# Fitting a nanobody to a site of aromatic rings and arginines

The site on this YD repeat-containing protein from Streptomycetaceae posed a mixed chemical problem. Aromatic and aliphatic side chains lay among arginines and glutamates, so a binder had to cover nonpolar surface while leaving charged groups access to water or a partner. Every structure, gain, loss and unchanged result described here was computed rather than measured.

Target sequence: MATRCGPLTWDSPPPEAEVRWVYQPVEVQYPDGAWELGRISAWWTDGAGDQWCLLRTVAGGSRPQWLRYDPESVRLLPTEGI

Starting nanobody: DVQLVESGGGLVQPGGSLRLSCAASGRISSIWWLGWFRQAPGKEREFIGAITLSNGSTYYALSEKGRFTISRDNSKNTLYLQMNSLRPEDTAVYYCAAEAVYVNRDGDDDHYWGQGTLVTVSS

Here is the predicted structure of the unmutated complex.
């Protein structure tokens, strides 16, 4: 169920020209406090200035989803050594 | 190009232990994690866990309950999976996997995979 901030932008998908494609390793926190590996493949800033990320976990099983970026639950990992 | 070669699979009795190895070679400087998956007959491939190359942190599937331990030998780019208290339901082909950092327009996952090593747990 969508909230005011909405986990998805089904009625206003990001304009393709505004999407910035990247490869950003992350760790994502589960509700139980455990961390899981994942990656952000794209960033988009909406008209209100909120930052969104296209996120998928390494464990898989789901398609990448556009989610509002929350740095407390999604931490960027270094790409050094690569 | 990255090559992954698993070894250490075989037949083991229930309750036993087994250690799998994965040797990584090639353009490994682009790899940011190494990990293990498995696929049991008739089931989808299942993530077991991974280790990051930058700092060696380990991450396990939420379903994993501590019987399996991932480690690596930093000097040899070798990944290990220690499996204890094995059960018949652990019978599967175990795959080593790695992921390289690169920008992808389609957002596709492009894992490198080994050919797999069969583990059979049977009395």

Numbering was sequential along each chain, not by an antibody scheme. Initially, the nanobody's W33, T52 and Y59 gathered around target L37, while CDR3 reached target W21, Y23, R39 and R56. Each mutant was built from and compared with the reference, meaning the best design so far.

## 1. E99D/V101P/Y102E/G107P

E99D/V101P/Y102E/G107P left computed binding about level and was not kept. Binder D99 preserved the hydrogen bond to target Y23 and the salt bridge to R39. The prolines added contacts with target I82, W10 and R63, but binder W32 lost its hydrogen bond to target Y23, perhaps offsetting them.

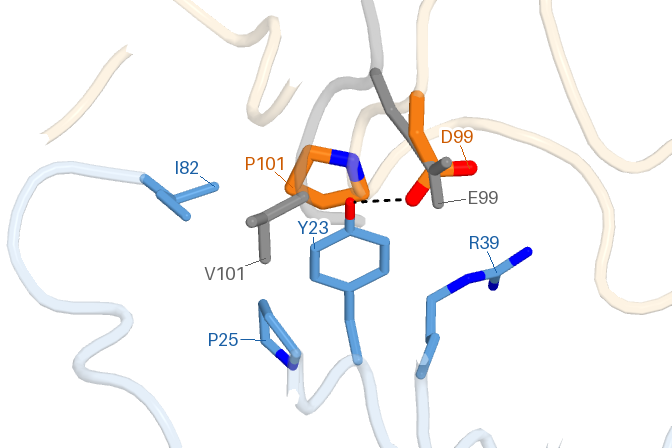
E99D and V101P beside target Y23, R39 and I82, with old side chains gray, new ones orange and target residues blue. Each close-up shows one of several predicted models, with close polar atoms joined by dashes; some don't hold up in repeat predictions, and the text doesn't count them.

## 2. W33Y/Y59D/R105Y/D109W

W33Y/Y59D/R105Y/D109W brought a large predicted loss, with no reliable complex. The replacements removed binder Y59's hydrogen bond to target E27 and binder D109's salt bridges to target R39 and R56, and shrank the ring against target L37. Any of these could have contributed.

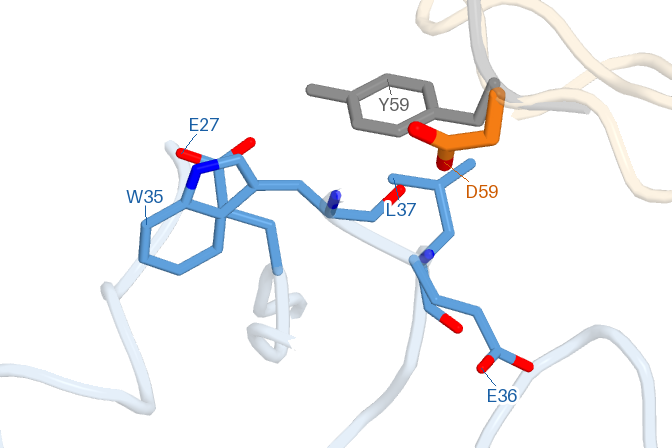
Y59D laid onto the earlier pose, near target E27, W35, E36 and L37.

## 3. G107P

With G107P alone, computed binding went up, and this mutant became the reference. Glycine had offered only a backbone hydrogen bond to target R39. Proline kept it, added another to target R56, and rested against W21, L54 and P64. Its ring probably supplied nonpolar contact while restraining CDR3.

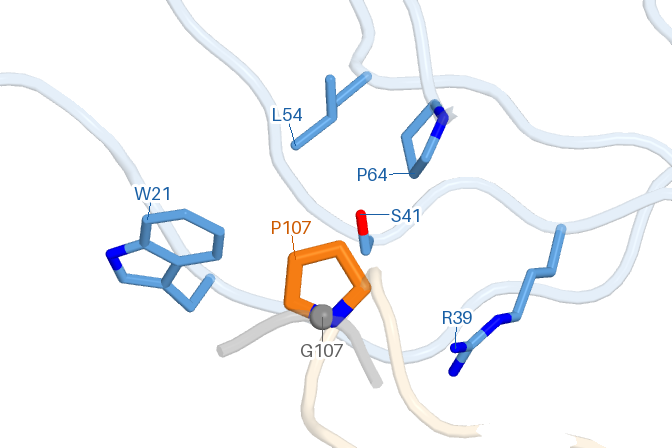
G107P among target W21, R39, L54 and P64.

## 4. L53V

L53V was predicted to be harmless, but was not retained. Leucine had only grazed the target's C-terminus, whereas valine lay against I82 there, and binder R105 gained contact with target W21. Neither addition appeared to matter much.

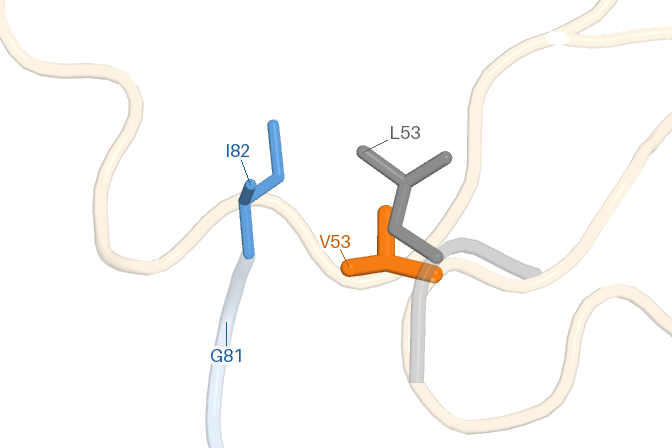
L53V beside target G81 and I82.

## 5. S29Y/A50H/E99Y/H111W

The S29Y/A50H/E99Y/H111W mutant was far less likely to bind, by the model, and could not be placed with confidence. Binder E99 had bonded to target Y23 and R39, and binder H111 to the backbone of target V58. Lost charge pairing or crowding by the larger rings could have been responsible.

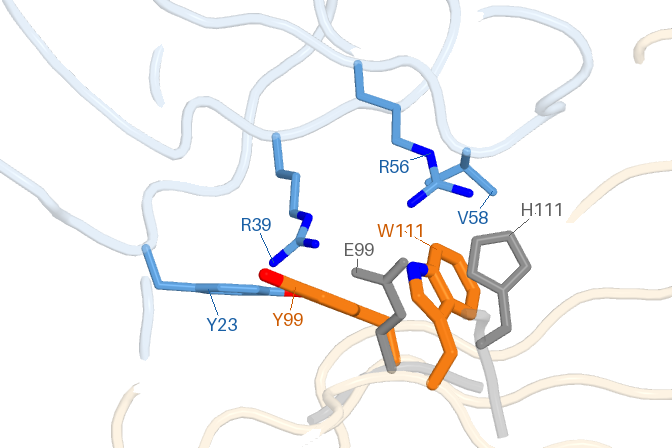
H111W and E99Y laid onto the earlier pose, near target Y23, R39, R56 and V58.

## 6. I31N/A50Y/Y59S/D109Y

The predicted effect of I31N/A50Y/Y59S/D109Y was strongly negative, and no dependable structure emerged. Serine could hardly reproduce binder Y59's reach across target E27, W35, E36 and L37, while binder Y50 may have crowded that same leucine. Neither replacement was isolated.

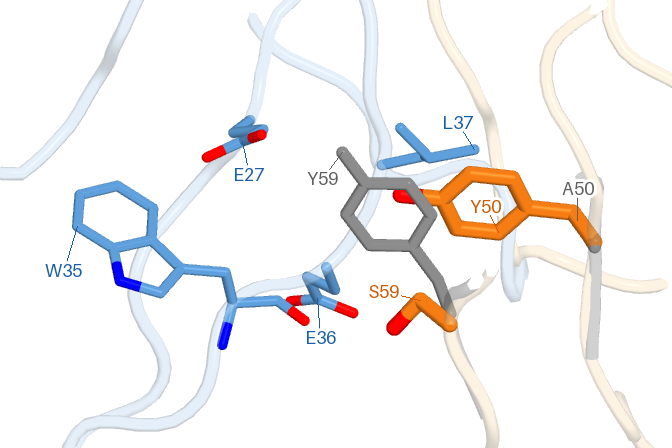
Y59S and A50Y laid onto the earlier pose, near target E27, W35, E36 and L37.

## 7. V101I/H111Y

V101I/H111Y made little difference to computed binding, so the reference stood. Binder I101 extended to target I82, and binder Y111 lay against target R56 instead of bonding to V58's backbone. Other contacts with target V58 and A59 disappeared, suggesting a roughly even exchange.

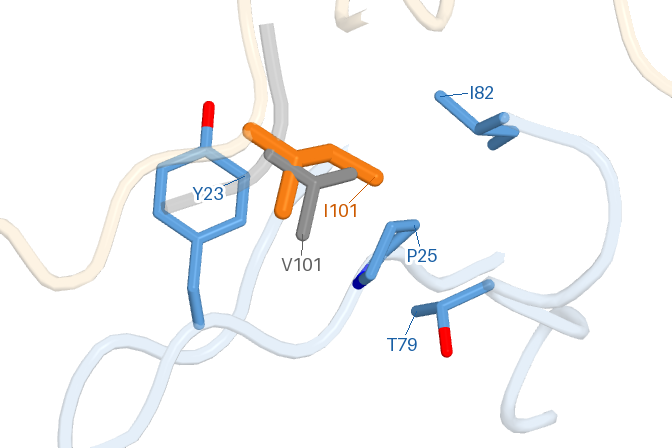
V101I near target Y23, T79 and I82.

## 8. P107F

P107F was predicted to be harmful. Phenylalanine retained the backbone hydrogen bond to target R56, but lost the bond to R39 and proline's contacts with W21, L54 and P64. Hydrophobicity alone thus seemed insufficient without proline's compact, constrained shape.

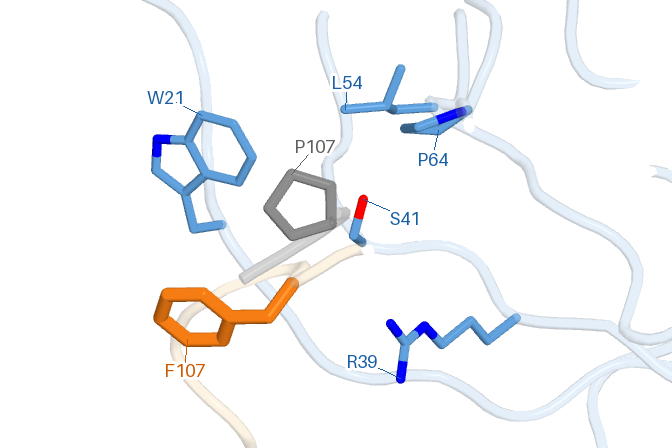
P107F near target W21, R39, L54 and P64.

## 9. I31F/Y59R/V101I/Y102I

Computed binding went down sharply with I31F/Y59R/V101I/Y102I, and the binder's placement became uncertain. Although arginine could in principle pair with target E27, it lacked binder Y59's ring for covering target W35 and L37. That was a plausible cause, but the accompanying replacements could not be excluded.

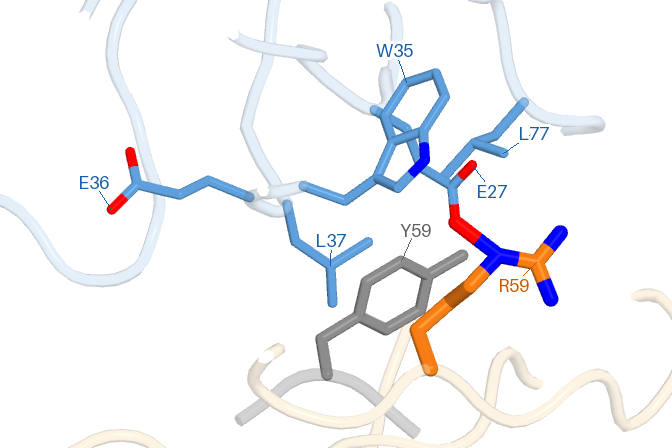
Y59R near target E27, W35, L37 and L77.

## 10. A50Y/D109L

A50Y/D109L produced a large predicted loss and no trustworthy complex. Binder A50 had only brushed target L37, possibly in a space too small for tyrosine. Binder D109 had bonded through backbone to target R56, and leucine also removed a negative charge near that arginine.

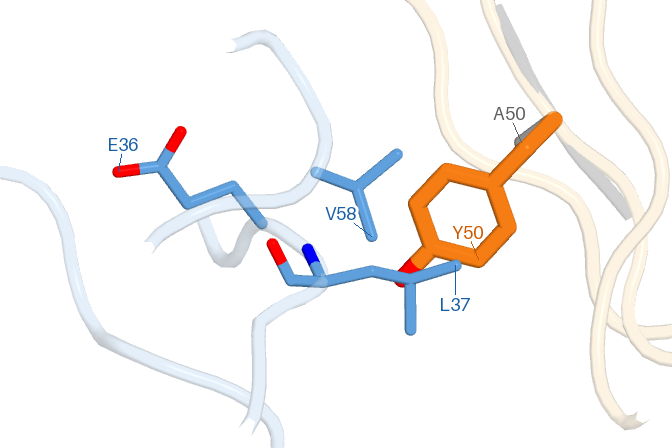
A50Y laid onto the earlier pose, near target E36, L37 and V58.

## 11. A100L/D106N

The predicted effect of A100L/D106N was negative. Binder L100 gained a backbone hydrogen bond to target Y23, but binder N106 lost aspartate's backbone bond to target R39. Contacts with target V58 and A59 also fell away, suggesting a wider shift in the binder's seating.

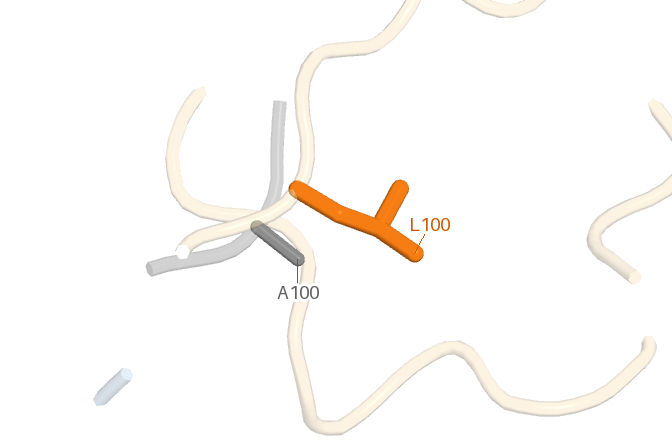
A100L, with no target residue close enough to be drawn.

## 12. I31T/R105F

I31T/R105F made binding much less likely, by the model. Binder F105 gained contact with target W21 and V22, while binder T31 lost a faint contact with the target's C-terminus. Binder W32 and H111 disengaged from target V58, but these changes did not readily explain so large a loss.

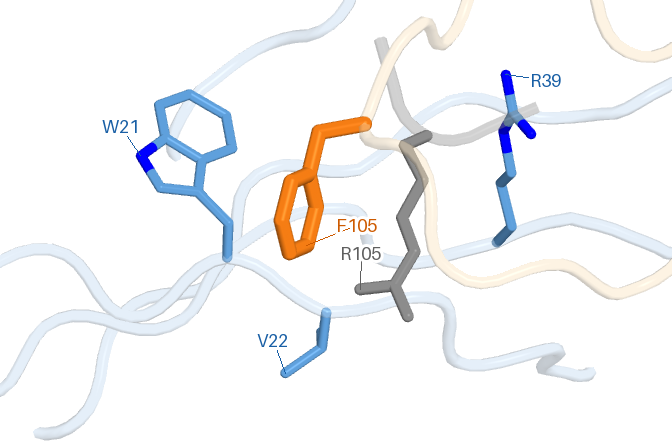
R105F beside target W21, V22 and R39.

## 13. P107N

With P107N, computed binding went down. Like phenylalanine, asparagine kept the backbone bond to target R56 but gave up R39, W21, L54 and P64. The same pattern from such different side chains pointed to proline's geometry as the useful feature.

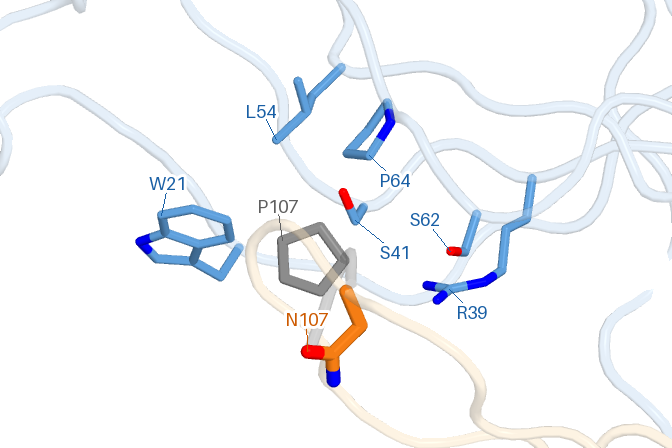
P107N near target W21, R39, L54 and P64.

## 14. T52D

T52D alone was predicted to be very harmful, leaving no credible arrangement of the complex. Threonine had rested against target L37. Aspartate presumably placed a charge against this nonpolar side chain, where shedding water would be costly.

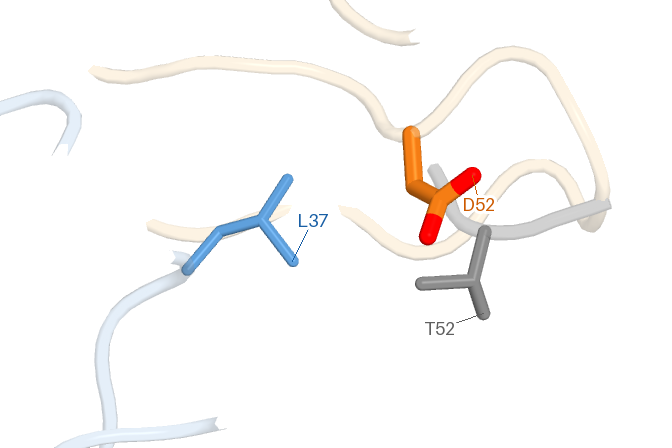
T52D beside target L37.

## 15. W32Y/A100I

W32Y/A100I gave a predicted gain and became the reference. Binder Y32 stayed against target Y23 and P25, released L37, G38 and V58, and hydrogen-bonded to the backbone of target P78 instead of to Y23. Binder I100 remained marginal to the interface, while binder V103 regained target W21 and V22. The direct changes centred on Y32, although I100 might have helped by shaping CDR3.

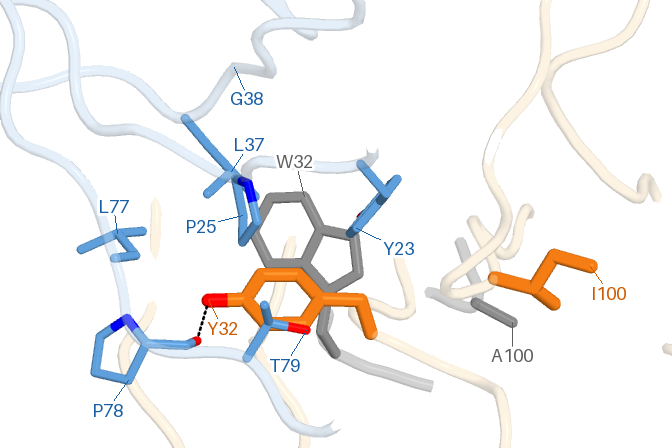
W32Y and A100I with target Y23, P25, L37 and P78.

## 16. E99D/Y102E/R105D/H111Y

E99D/Y102E/R105D/H111Y was predicted to be helpful, and all four replacements entered the reference. Binder D99 kept the hydrogen bond to target Y23 and restored a salt bridge to R39. Binder Y111 lay against target R56 and hydrogen-bonded to it, where histidine had no longer made steady contact. Binder D105 stayed on target W21 but lost arginine's salt bridge to target E16, and binder E102 remained peripheral. A more acidic CDR3 plausibly suited the target's arginines, though no single replacement could be credited.

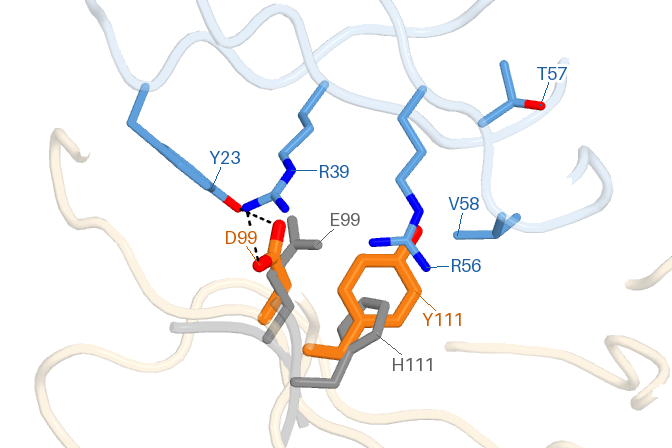
E99D and H111Y near target Y23, R39 and R56.

## 17. A50G/V101A

A50G/V101A led to a predicted loss. Binder G50 lost alanine's slight contact with target L37, whereas binder A101 still met target Y23 and reached I82. Binder F47 left target A59 and binder Y111 lost its hydrogen bond to target R56, so the smaller side chains may have loosened neighbouring structure.

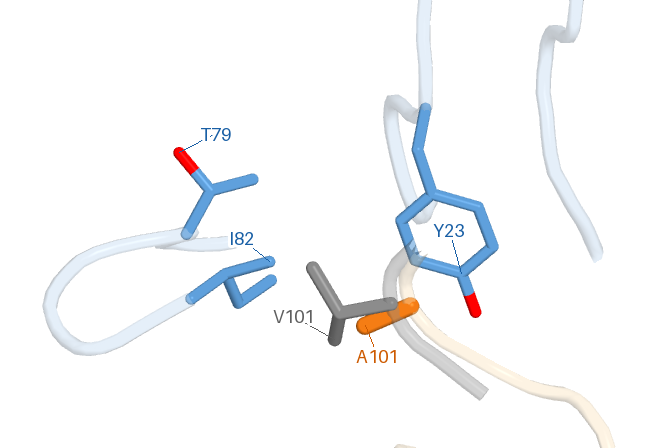
V101A near target Y23, T79 and I82.

## 18. D99E/D109Q

The D99E/D109Q mutant was less likely to bind, by the model. Binder E99 kept the salt bridge to target R39 but lost Y23, and binder Q109's backbone bond moved from target R39 to R56. Binder D110 also lost its salt bridge to R56, and binder Y32 its bond to target P78. Added length or reduced negative charge may have disturbed this network.

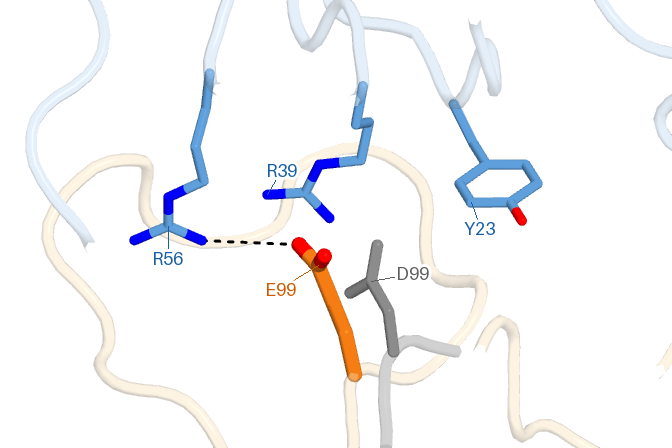
D99E beside target Y23, R39 and R56.

## The resulting design and the preferences of the site

The best design was mutant 16, which carried W32Y/E99D/A100I/Y102E/R105D/G107P/H111Y and was far more likely to bind than the starting nanobody, by the model.

Final sequence: DVQLVESGGGLVQPGGSLRLSCAASGRISSIYWLGWFRQAPGKEREFIGAITLSNGSTYYALSEKGRFTISRDNSKNTLYLQMNSLRPEDTAVYYCAADIVEVNDDPDDDYYWGQGTLVTVSS

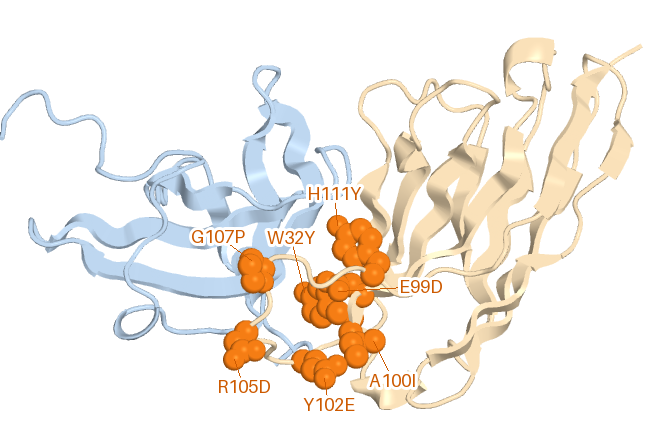
The final complex, with the target pale blue, the binder pale orange and side chains that differ from the start as orange spheres.

The predictions favored aromatic cover for the target's nonpolar surface: binder Y32 on target Y23 and P25, binder W33 and F47 around target V58, and binder Y59 on target L37 with a hydrogen bond to E27. In CDR3, they favored proline at 107, the only replacement to give a gain alone, with valines at 101 and 103 covering target Y23, W21 and V22. Acidic side chains suited the arginines, with binder D99, D108 and D110 pairing with target R39, R63 and R56 respectively, and binder Y111 also engaging R56.

The predictions argued most directly against aspartate at binder position 52 and against exchanging P107 for phenylalanine or asparagine. Less certainly, because these replacements came in groups, they favored keeping binder I31, Y59 and D109, and avoiding bulky rings at position 50.